# An antibody Fv against a Dabb family protein

The target is a Dabb family protein from Acidobacteriota, possibly one domain of a longer chain. Its site comprises an alanine-rich helix, a second helical stretch with polar and nonpolar side chains, and an adjoining loop and strand.

Target sequence: MIRHIVLFKFNSNVTEAERAAVVAGFKAMPAAIAEIRDLEAGLNVVASPRAYDLALIVTFANRQDLERYVTHPAHLPAAQRGIDACAHIVSVDYETMH

Starting Fv: VH: EVQLVQSGAEVKKPGASVKVSCKASGFENDNFNSHWVRQRPGQGLEWIGWIITIYGGTMFDPKFQGKARITVDASISTAYLELSRLRSDDTAVYYCSRINYMYWGQGTLVTVSS VL: AVVMTQTPLSLPVTLGQPASISCKSSQSLRLGGEYNYLNWFQQRPGQSPKRLIYLGEYRDSGVPDRFSGSGSGTDFTLKISRVEAEDLGVYYCWQDLKVRITFGQGTKLEIK

Co-folded model of the target and the binder:
């Protein structure tokens, strides 16, 4: 399994409604993207100097499925909206047993 | 102050190319994603395409595929739209936009005439 | 592609009176049951477009509360409760549900 984790820090002008809509857009992807084995997205609830604002966690069977996901028509608009709204984005992709 | 400043008006002959610049200043973002839109005289808005710099990818309306190119020079915080094989019906104001269309450049008039 | 249809294309108004603009999409713009990926631009004469309403109903920063967006799925409305001279111009709906962005034809708000 491949686990894809993305942390987003929004531009300060992005509203609560826009942030929530970015989350909802990610949560709608599994219905349209068969390669997604599991997906979790959530807004940060703990203030700290090192905190980011949104976590996206996606699980794929293998690297090929992750690559298909990246260019998938249902992923691109959600990715564009989320990435374009953010000041900073970091990610990690790793192999897992689950 | 957050702003997008575009290059000045251009006059071109049919068959030429044009490159419009869009310099970003005051943005918190470490990406240089941009959207490009045009407006022909007396007409509505037409989407040209966008770039997501993290993926290095571009997407265009089919009408502009192979005609338009979007690039970024991150060292000067500037995005570019290049149009090739210009025709008279490419005469328009060209706009750049960022952060899900929250910010817009002032527009660049490109005039294509014989 | 998602086709966006605005009515009317020209809307004559009297200052101080309400105005209403309709936007219909060829497919639902609602995703996940919660949000509509339908937005409105305002373009004053000689100016760049300005984002006015996002996600069907939310006003962007600095937009007066006389502007409101409503609707869901395929049918959307922009209302101006009391038209002022600064509101004259062209209004566009547009969708960002799909990667290919599409715009309505525009509605010109002008004095009767």
């Amino acid at each position: 399994m491949i686990r894809h984790i993305v942390l987003f820090k929004f531009n300060s002008n992005v509203t609560e409604a826009e942030r929530a809509a970015v989350v909802a857009g990610f949560k709608a992807m599994p219905a349209a993207i068969a390669e997604i084995r599991d997906l979790e997205a959530g807004l940060n609830v703990v203030a700290s100097p090192r905190a980011y604002d949104l976590a996206l966690i996606v699980t794929f069977a293998n690297r090929q499925d992750l690559e298909r996901y990246v260019t998938h028509p249902a992923h691109l608009p959600a990715a564009q909206r989320g990435i374009d709204a953010c000041a900073h984005i970091v990610s990690v992709d790793y192999e897992t047993m689950h | 102050e957050v702003q997008l400043v575009q290059s000045g008006a251009e006059v071109k002959k049919p068959g030429a190319s044009v490159k419009v610049s869009c310099k970003a200043s005051g943005f918190e973002n470490d990406n240089f994603n941009s959207h490009w839109v045009r407006q022909r005289p007396g007409q509505g808005l037409e989407w040209i395409g966008w770039i997501i710099t993290i993926y290095g990818g571009t997407m265009f309306d089919p009408k502009f595929q192979g005609k338009a190119r979007i690039t970024v020079d991150a060292s000067i915080s500037t995005a570019y739209l290049e149009l090739s094989r210009l025709r008279s019906d490419d005469t328009a104001v060209y706009y750049c936009s960022r952060i899900n269309y929250m910010y817009w450049g002032q527009g660049t008039l490109v005039t294509v005439s014989s | 592609a998602v086709v966006m249809t605005q009515t009317p294309l020209s809307l004559p108004v009297t200052l101080g009176q309400p105005a209403s603009i309709s936007c219909k999409s060829s497919q639902s713009l609602r995703l996940g049951g919660e949000y509509n990926y339908l937005n409105w631009f305002q373009q004053r004469p000689g100016q760049s477009p300005k984002r006015l309403i996002y996600l069907g109903e939310y006003r962007d920063s600095g937009v007066p509360d006389r502007f409101s967006g409503s609707g869901s799925g395929t049918d959307f409305t922009l209302k101006i409760s009391r038209v002022e001279a600064e509101d004259l111009g062209v209004y566009y709906c547009w969708q960002d549900l799909k990667v290919r962005i599409t715009f309505g034809q525009g509605t010109k708000l002008e004095i009767k």

All structures and outcomes here are model predictions, and experiments might show otherwise. Binder residues are marked HC (heavy chain) or LC (light chain), and unmarked residues belong to the target. Numbering is sequential along each chain and follows no antibody scheme. Each trial is built on and compared with the reference, the best design so far.

## The heavy chain around Gln80 and Asp84

Trial 1 is HC I99A + HC Y103V + LC Y58R. The HC Ile99 backbone hydrogen-bonds to Asp84, HC Tyr103 bonds to Asn13, and LC Tyr58 rests on Ala17. Modelled with the target, the variant is seemingly a weaker binder. LC Arg58 still meets Ala17, but both bonds disappear, as do those from HC Asp30 to Ala87 and His88. These polar losses probably account for the result, though no single swap can be blamed.

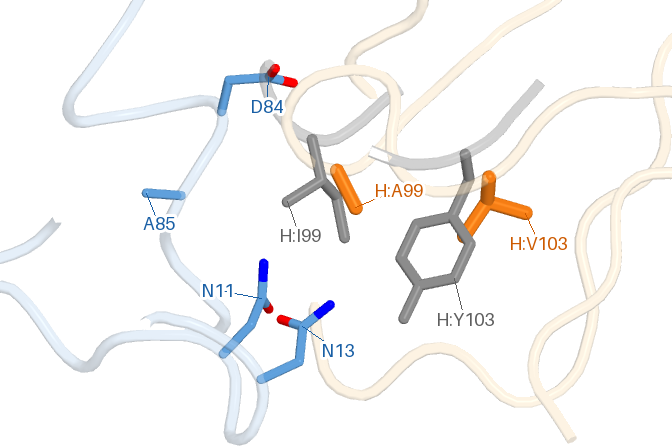
HC I99A + HC Y103V near Asn13 and Asp84, with old side chains gray, new ones orange and target residues blue. Only one of the repeated predictions is pictured each time, with dashes for its possible hydrogen bonds; some don't hold up in repeat predictions, and the text doesn't count them.

Trial 2, HC Y55M + LC Y58K, replaces the tyrosine lying against Val70 and His75 and the one on Ala17. This pair is predicted to be probably looser than the reference. HC Met55 settles on Ala79 and Ile83, LC Lys58 finds no lasting partner, and HC His35 leaves Gln80. A flexible methionine may be a poor substitute for a flat ring beside His75.

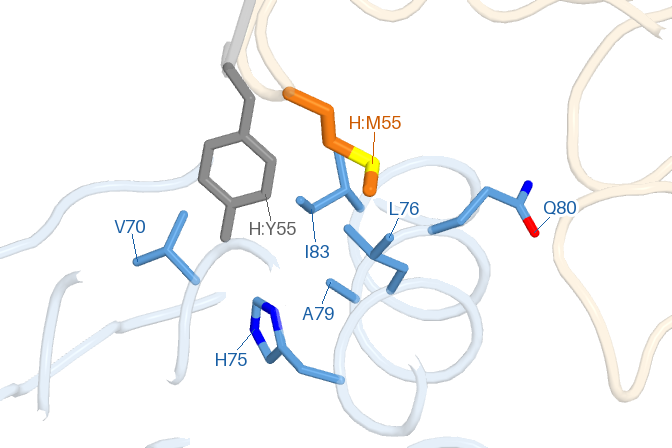
HC Y55M among Val70, His75, Ala79 and Ile83.

Trial 3 makes HC H35R + LC Y58E. HC His35 lies against Gln80 and hydrogen-bonds to both it and Asp84. The prediction is a worse binder. HC Arg35 forms a salt bridge with Asp84 but abandons Gln80, and bonds elsewhere to the Arg81 and Cys86 backbones break. LC Glu58 keeps the Ala17 contact. Arginine has a suitable charge but may be too bulky here.

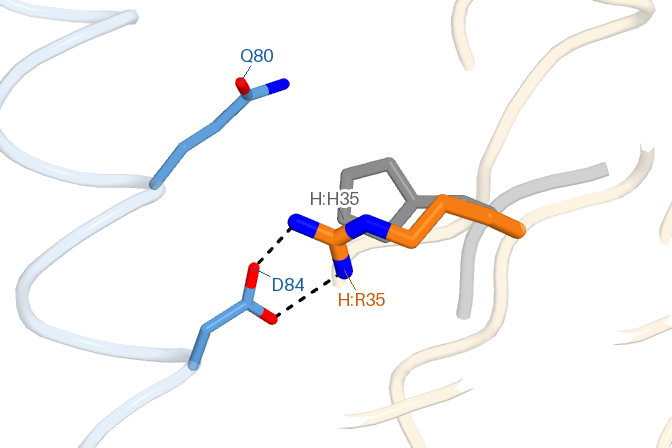
HC H35R beside Gln80 and Asp84.

Trial 4, HC N31W + LC Y58E, repeats that light-chain swap and removes an asparagine bonded to the Cys86 backbone. Computed binding is essentially unaltered, so the reference stands. HC Trp31 only grazes Ile89, while HC Asn100 gains contact with Arg81. The lost bond appears dispensable, or is offset.

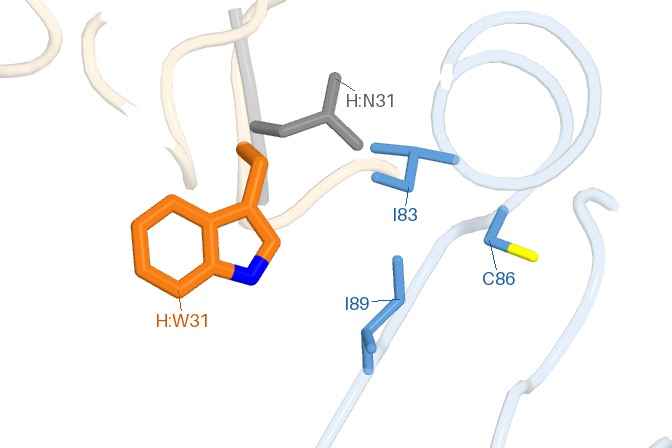
HC N31W with Ile83, Cys86 and Ile89.

Trial 5 combines HC E28Y + HC N100Y + LC L97M. HC Glu28 bonds to Ser12, HC Asn100 bonds to Asp84 and the Arg81 backbone, and LC Leu97 skims Pro77 and Arg81. In the modelled complex, this seems a far weaker binder. None of the new side chains can be placed reliably, so contacts offer no explanation. One possibility is that tyrosine cannot fit the space HC Asn100 occupies.

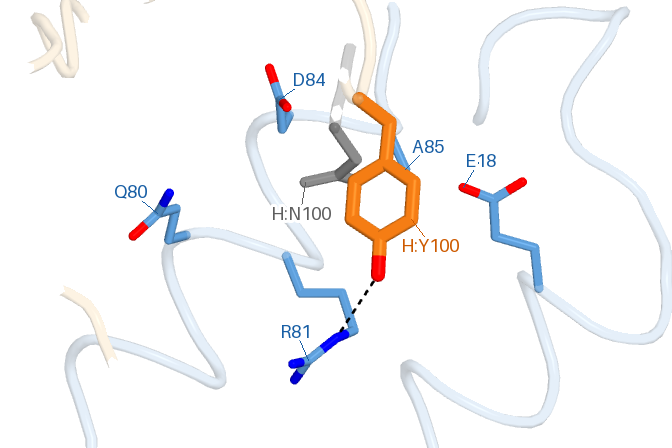
HC N100Y with Gln80, Arg81 and Asp84.

## The alanine-rich helix and the strand edge

Trial 6 is LC G32E + LC Y54F + LC Y58E. LC Gly32 has no regular partner, LC Tyr54 bonds to Thr15 and leans on Glu18, and LC Tyr58 covers Ala17. The variant is probably indistinguishable from the reference in predicted binding and is not kept. LC Phe54 retains Glu18 but loses Thr15, LC Glu58 stays on Ala17, and LC Glu32 remains free. The hydroxyl bond to Thr15 apparently adds little.

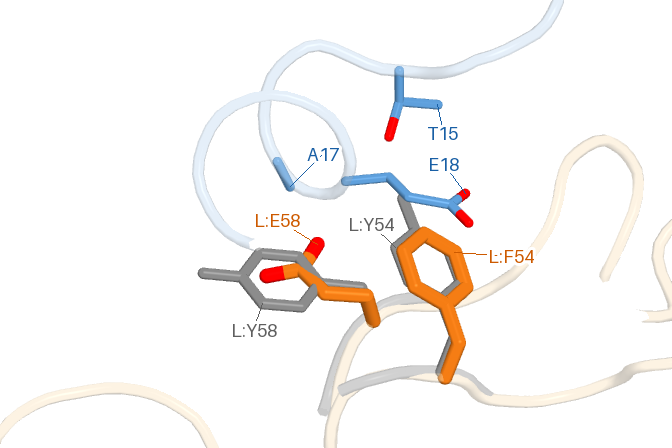
LC Y54F + LC Y58E over Thr15, Ala17 and Glu18.

Trial 7 brings HC D30S + HC Y103L + LC Y58E. HC Asp30 pairs backbone to backbone with Ala87 and bonds to His88, while the tyrosines meet Asn13 and Ala17. The result is a predicted worse binder. HC Ser30 scarcely reaches the strand, HC Leu103 loses Asn13, and HC Asn29 loses Asn11. As in trial 1, release of the strand edge is a plausible cause.

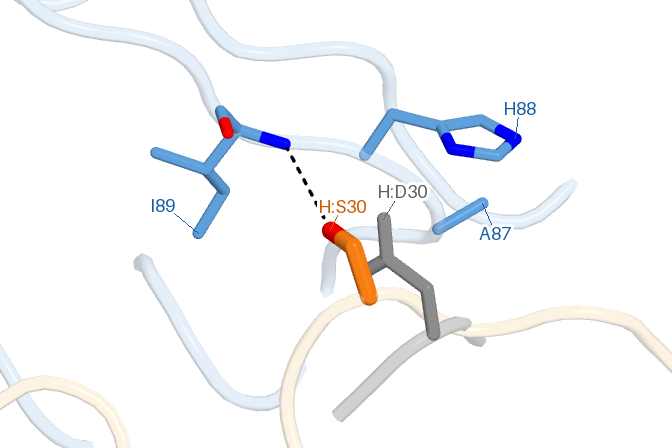
HC D30S alongside Ala87, His88 and Ile89.

Trial 8, HC I52V + LC L55R, alters an isoleucine touching Gln80 and Ile83 and a leucine touching Ala21. The computation gives weaker binding. HC Val52 keeps only a faint contact with Ile83, and heavy-chain bonds to Gln80 and Asp84 are lost. LC Arg55 remains on Ala21 but brings its positive charge near Arg81. Both thinner packing and repulsion may contribute.

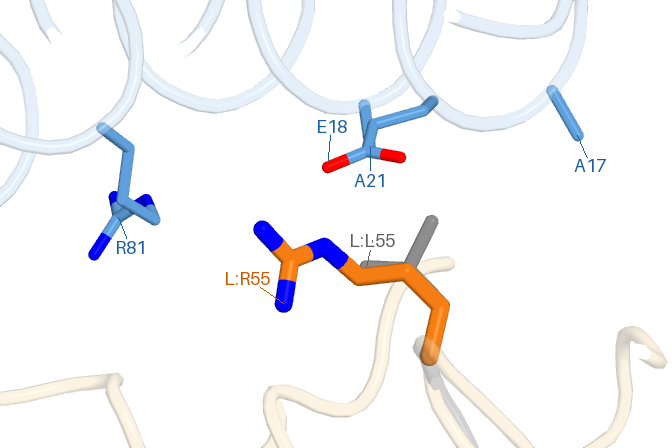
LC L55R near Glu18, Ala21 and Arg81.

Trial 9 is LC Y35F + LC Y37F. LC Tyr35 spans Ala20, Ala21 and Ala24, while LC Tyr37 bonds to the Ala21 backbone and lies against Arg81. Modelled in complex, the variant is seemingly a stronger binder, and it becomes the reference. LC Phe35 covers the same alanines, and LC Phe37 meets Ala21 and Arg81 without the hydrogen bond. A surface of methyl groups probably suits plain rings, which have no hydroxyl to strip of water.

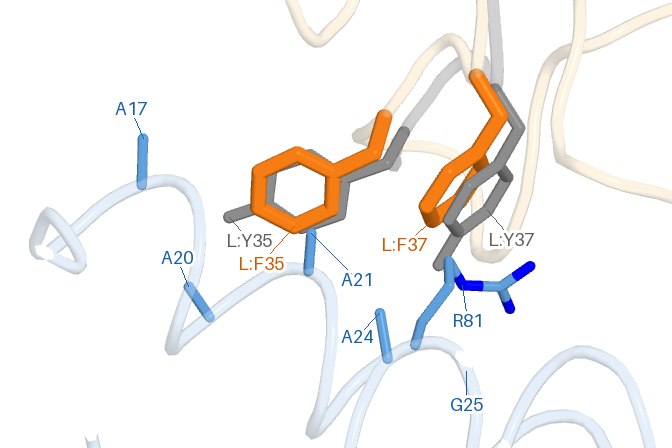
LC Y35F + LC Y37F against Ala20, Ala21, Ala24 and Arg81.

## The polar centre and the Asn11 loop

Trial 10 makes HC N33R + HC I99K. HC Asn33 sits just within reach of Ile83 and Asp84, and the HC Ile99 backbone bonds to Asp84. The model marks this pair as probably looser than the reference. HC Arg33 engages Gln80 and forms a salt bridge with Asp84, while HC Lys99 turns to Asn11 and Asn13. HC His35 loses both its partners, suggesting that the new contacts displace a more useful arrangement.

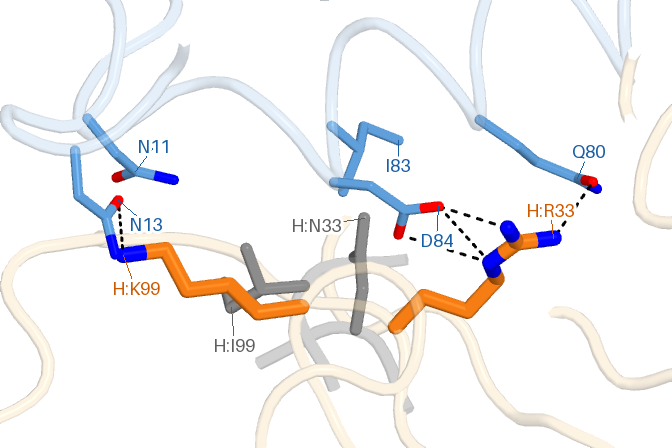
HC N33R + HC I99K with Asn11, Asn13, Gln80 and Asp84.

Trial 11, HC N29S + LC V99A, shortens an asparagine bonded to Asn11 and the Cys86 backbone, and a valine resting on Leu76 and Pro77. The prediction is a better binder, and both swaps are carried forward. HC Ser29 makes the same bonds, whereas LC Ala99 largely withdraws. Serine may bond with less loss of side-chain freedom, but the contacts do not clearly explain the gain.

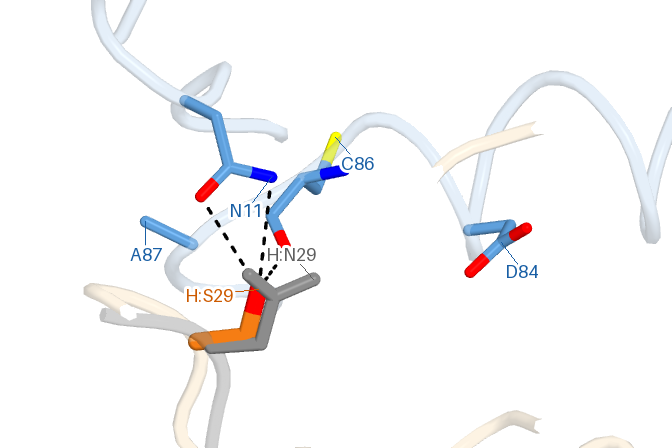
HC N29S near Asn11 and Cys86.

Trial 12 is HC N100D + LC L55N + LC D96Y. HC Asn100 now bonds to Gln80, Arg81 and Asp84, LC Leu55 covers Ala17, Glu18 and Ala21, and the LC Asp96 backbone bonds to Arg81. Computed binding is far weaker. HC Asp100 keeps its backbone bond but places a negative charge near Glu18 and Asp84. LC Asn55 loses most of its packing, while LC Tyr96 stays on Arg81. Repulsion among the acids is a likely factor, perhaps compounded by uncovering the helix.

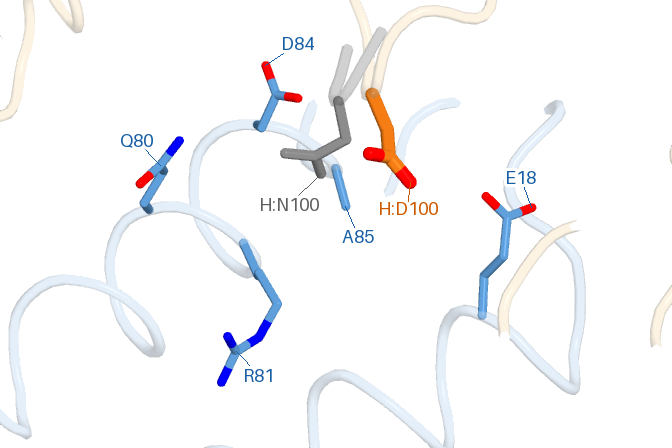
HC N100D with Glu18, Arg81 and Asp84.

Trial 13, HC N33E + HC R98P, replaces an asparagine lying against Asp84 and an arginine that only brushes it. The modelled variant appears a much weaker binder. HC Glu33 shifts to Ile83, and HC Asn31 and HC Asn100 lose bonds to the target backbone. Glutamate may be repelled by Asp84, and proline may distort the base of the third heavy-chain loop.

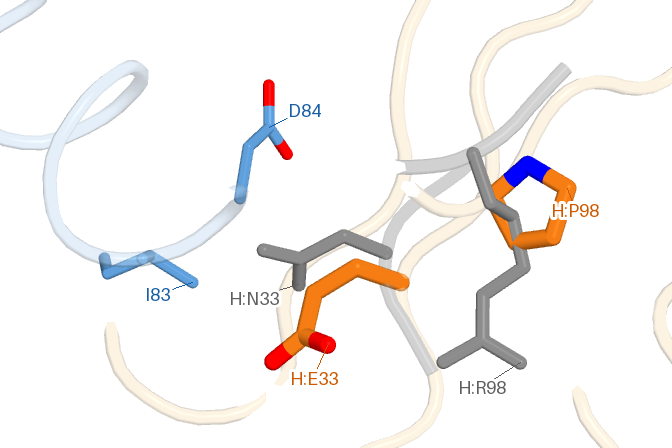
HC N33E + HC R98P beside Ile83 and Asp84.

## The helical flanks and the contacts between them

Trial 14 combines HC G57I + HC I99G + LC L31V. HC Gly57 has no stable contact, the HC Ile99 backbone bonds to Asp84, and LC Leu31 touches Ala28. Predicted binding is probably tighter than that of the reference, which this variant replaces. HC Ile57 reaches Leu76, HC Gly99 preserves the backbone bond, LC Val31 moves to Ala24, and HC Asn31 gains a bond to the Ile83 backbone. Nonpolar cover on Leu76 and a more pliable loop could both help, but their effects cannot be separated.

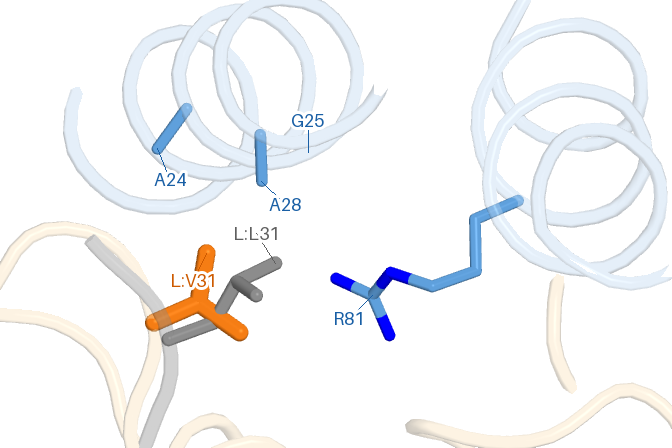
LC L31V near Ala24, Gly25 and Ala28.

Trial 15 is HC G99A + HC M102L + HC Y103L. HC Gly99 bonds to Asp84, HC Met102 grazes Asn13, and HC Tyr103 bonds to Asn13. No appreciable change in binding is predicted, and the reference stays. HC Ala99 and HC Leu102 behave like their predecessors, but HC Leu103 loses Asn13. HC Glu28 releases Asn11 and Ser12 as HC Ser29 gains Ala87, so strand contacts may compensate for loop contacts.

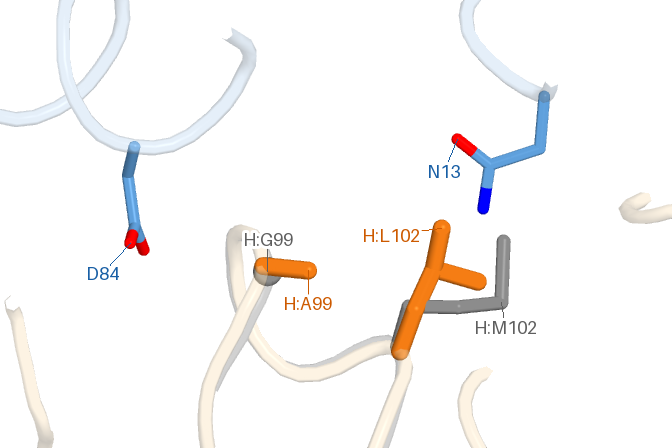
HC G99A + HC M102L with Asn13 and Asp84.

Trial 16 makes HC N31A + LC V31F + LC L97R. HC Asn31 bonds to the Ile83 and Cys86 backbones, LC Val31 sits on Ala24, and LC Leu97 skims Pro77. The computed outcome is weaker binding. HC Ala31 loses contact, LC Phe31 moves to Gly25 and Ala28, and LC Arg97 stays peripheral. HC Asp30 also lets go of His88. Since trial 4 tolerates replacing HC Asn31, this indirect loss may matter as much as the asparagine's own bonds.

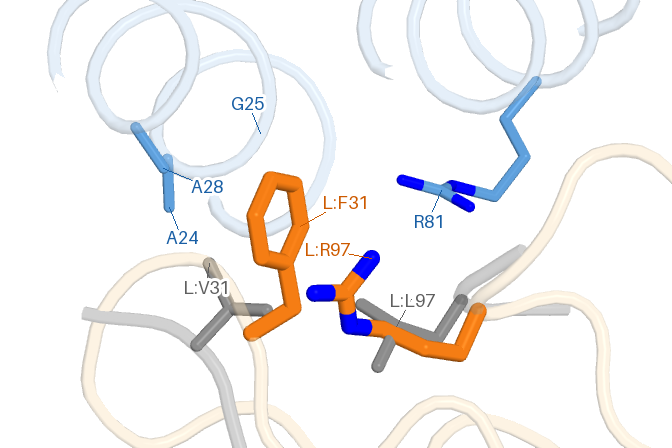
LC V31F + LC L97R with Ala24, Gly25, Ala28 and Arg81.

Trial 17 is HC H35K + LC D96Q + LC L97T. HC His35 bridges Gln80 and Asp84, LC Asp96 rests on Arg81, and LC Leu97 lies near Pro77. The model finds it probably indistinguishable from the reference, which is retained. HC Lys35 forms a salt bridge with Asp84 and, unlike the earlier arginine, stays against Gln80. The LC Gln96 backbone bonds to Arg81, and LC Thr97 remains marginal. Bonds lost from HC Gly99 to Asp84 and from HC Asn100 to Arg81 may cancel the gains.

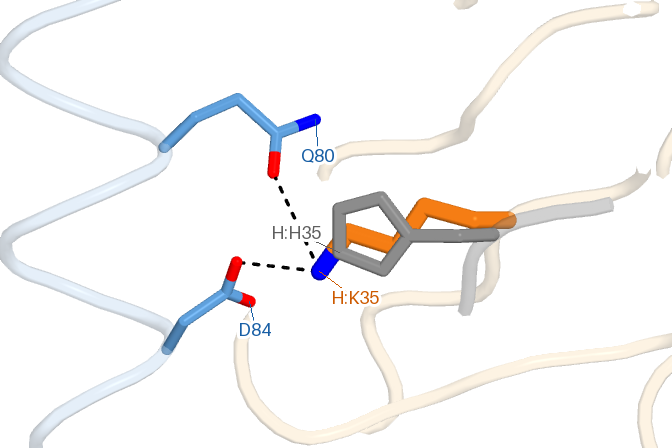
HC H35K beside Gln80 and Asp84.

## The whole interface

The best design is that of trial 14, predicted to bind far better than the start and modelled with a confident interface. It carries HC N29S + HC G57I + HC I99G + LC L31V + LC Y35F + LC Y37F + LC V99A.

Final Fv: VH: EVQLVQSGAEVKKPGASVKVSCKASGFESDNFNSHWVRQRPGQGLEWIGWIITIYGITMFDPKFQGKARITVDASISTAYLELSRLRSDDTAVYYCSRGNYMYWGQGTLVTVSS VL: AVVMTQTPLSLPVTLGQPASISCKSSQSLRVGGEFNFLNWFQQRPGQSPKRLIYLGEYRDSGVPDRFSGSGSGTDFTLKISRVEAEDLGVYYCWQDLKARITFGQGTKLEIK

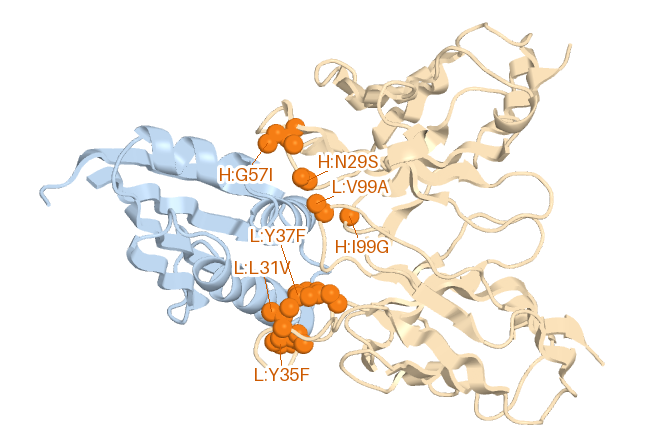
The final complex, with the target pale blue, the binder pale orange and side chains that differ from the start as orange spheres.

The predictions favor a polar centre with nonpolar flanks. Around Gln80, Arg81 and Asp84, they favor a neutral HC Asn100 and a residue at HC 35 that reaches both Gln80 and Asp84, as histidine or lysine does. HC 99 binds through its backbone and can be small. HC Ser29 and HC Asp30 hold Cys86 through His88, and every variant that loses the His88 bond is predicted to be weaker.

On the flanks, the favored side chains are phenylalanine at LC 35 and LC 37, aliphatic groups at LC 31, LC 55, HC 52 and HC 57, and aromatic rings at HC 50 and HC 55. The ring at LC 58 and the hydroxyl at LC 54 appear optional.

Because the swaps come in groups, these preferences remain inferences. With that limit, the predictions argue against acids at HC 33 or HC 100, a large ring at HC 100, proline at HC 98, a positive charge at LC 55, and salt bridges to Asp84 that cost HC 35 its contact with Gln80.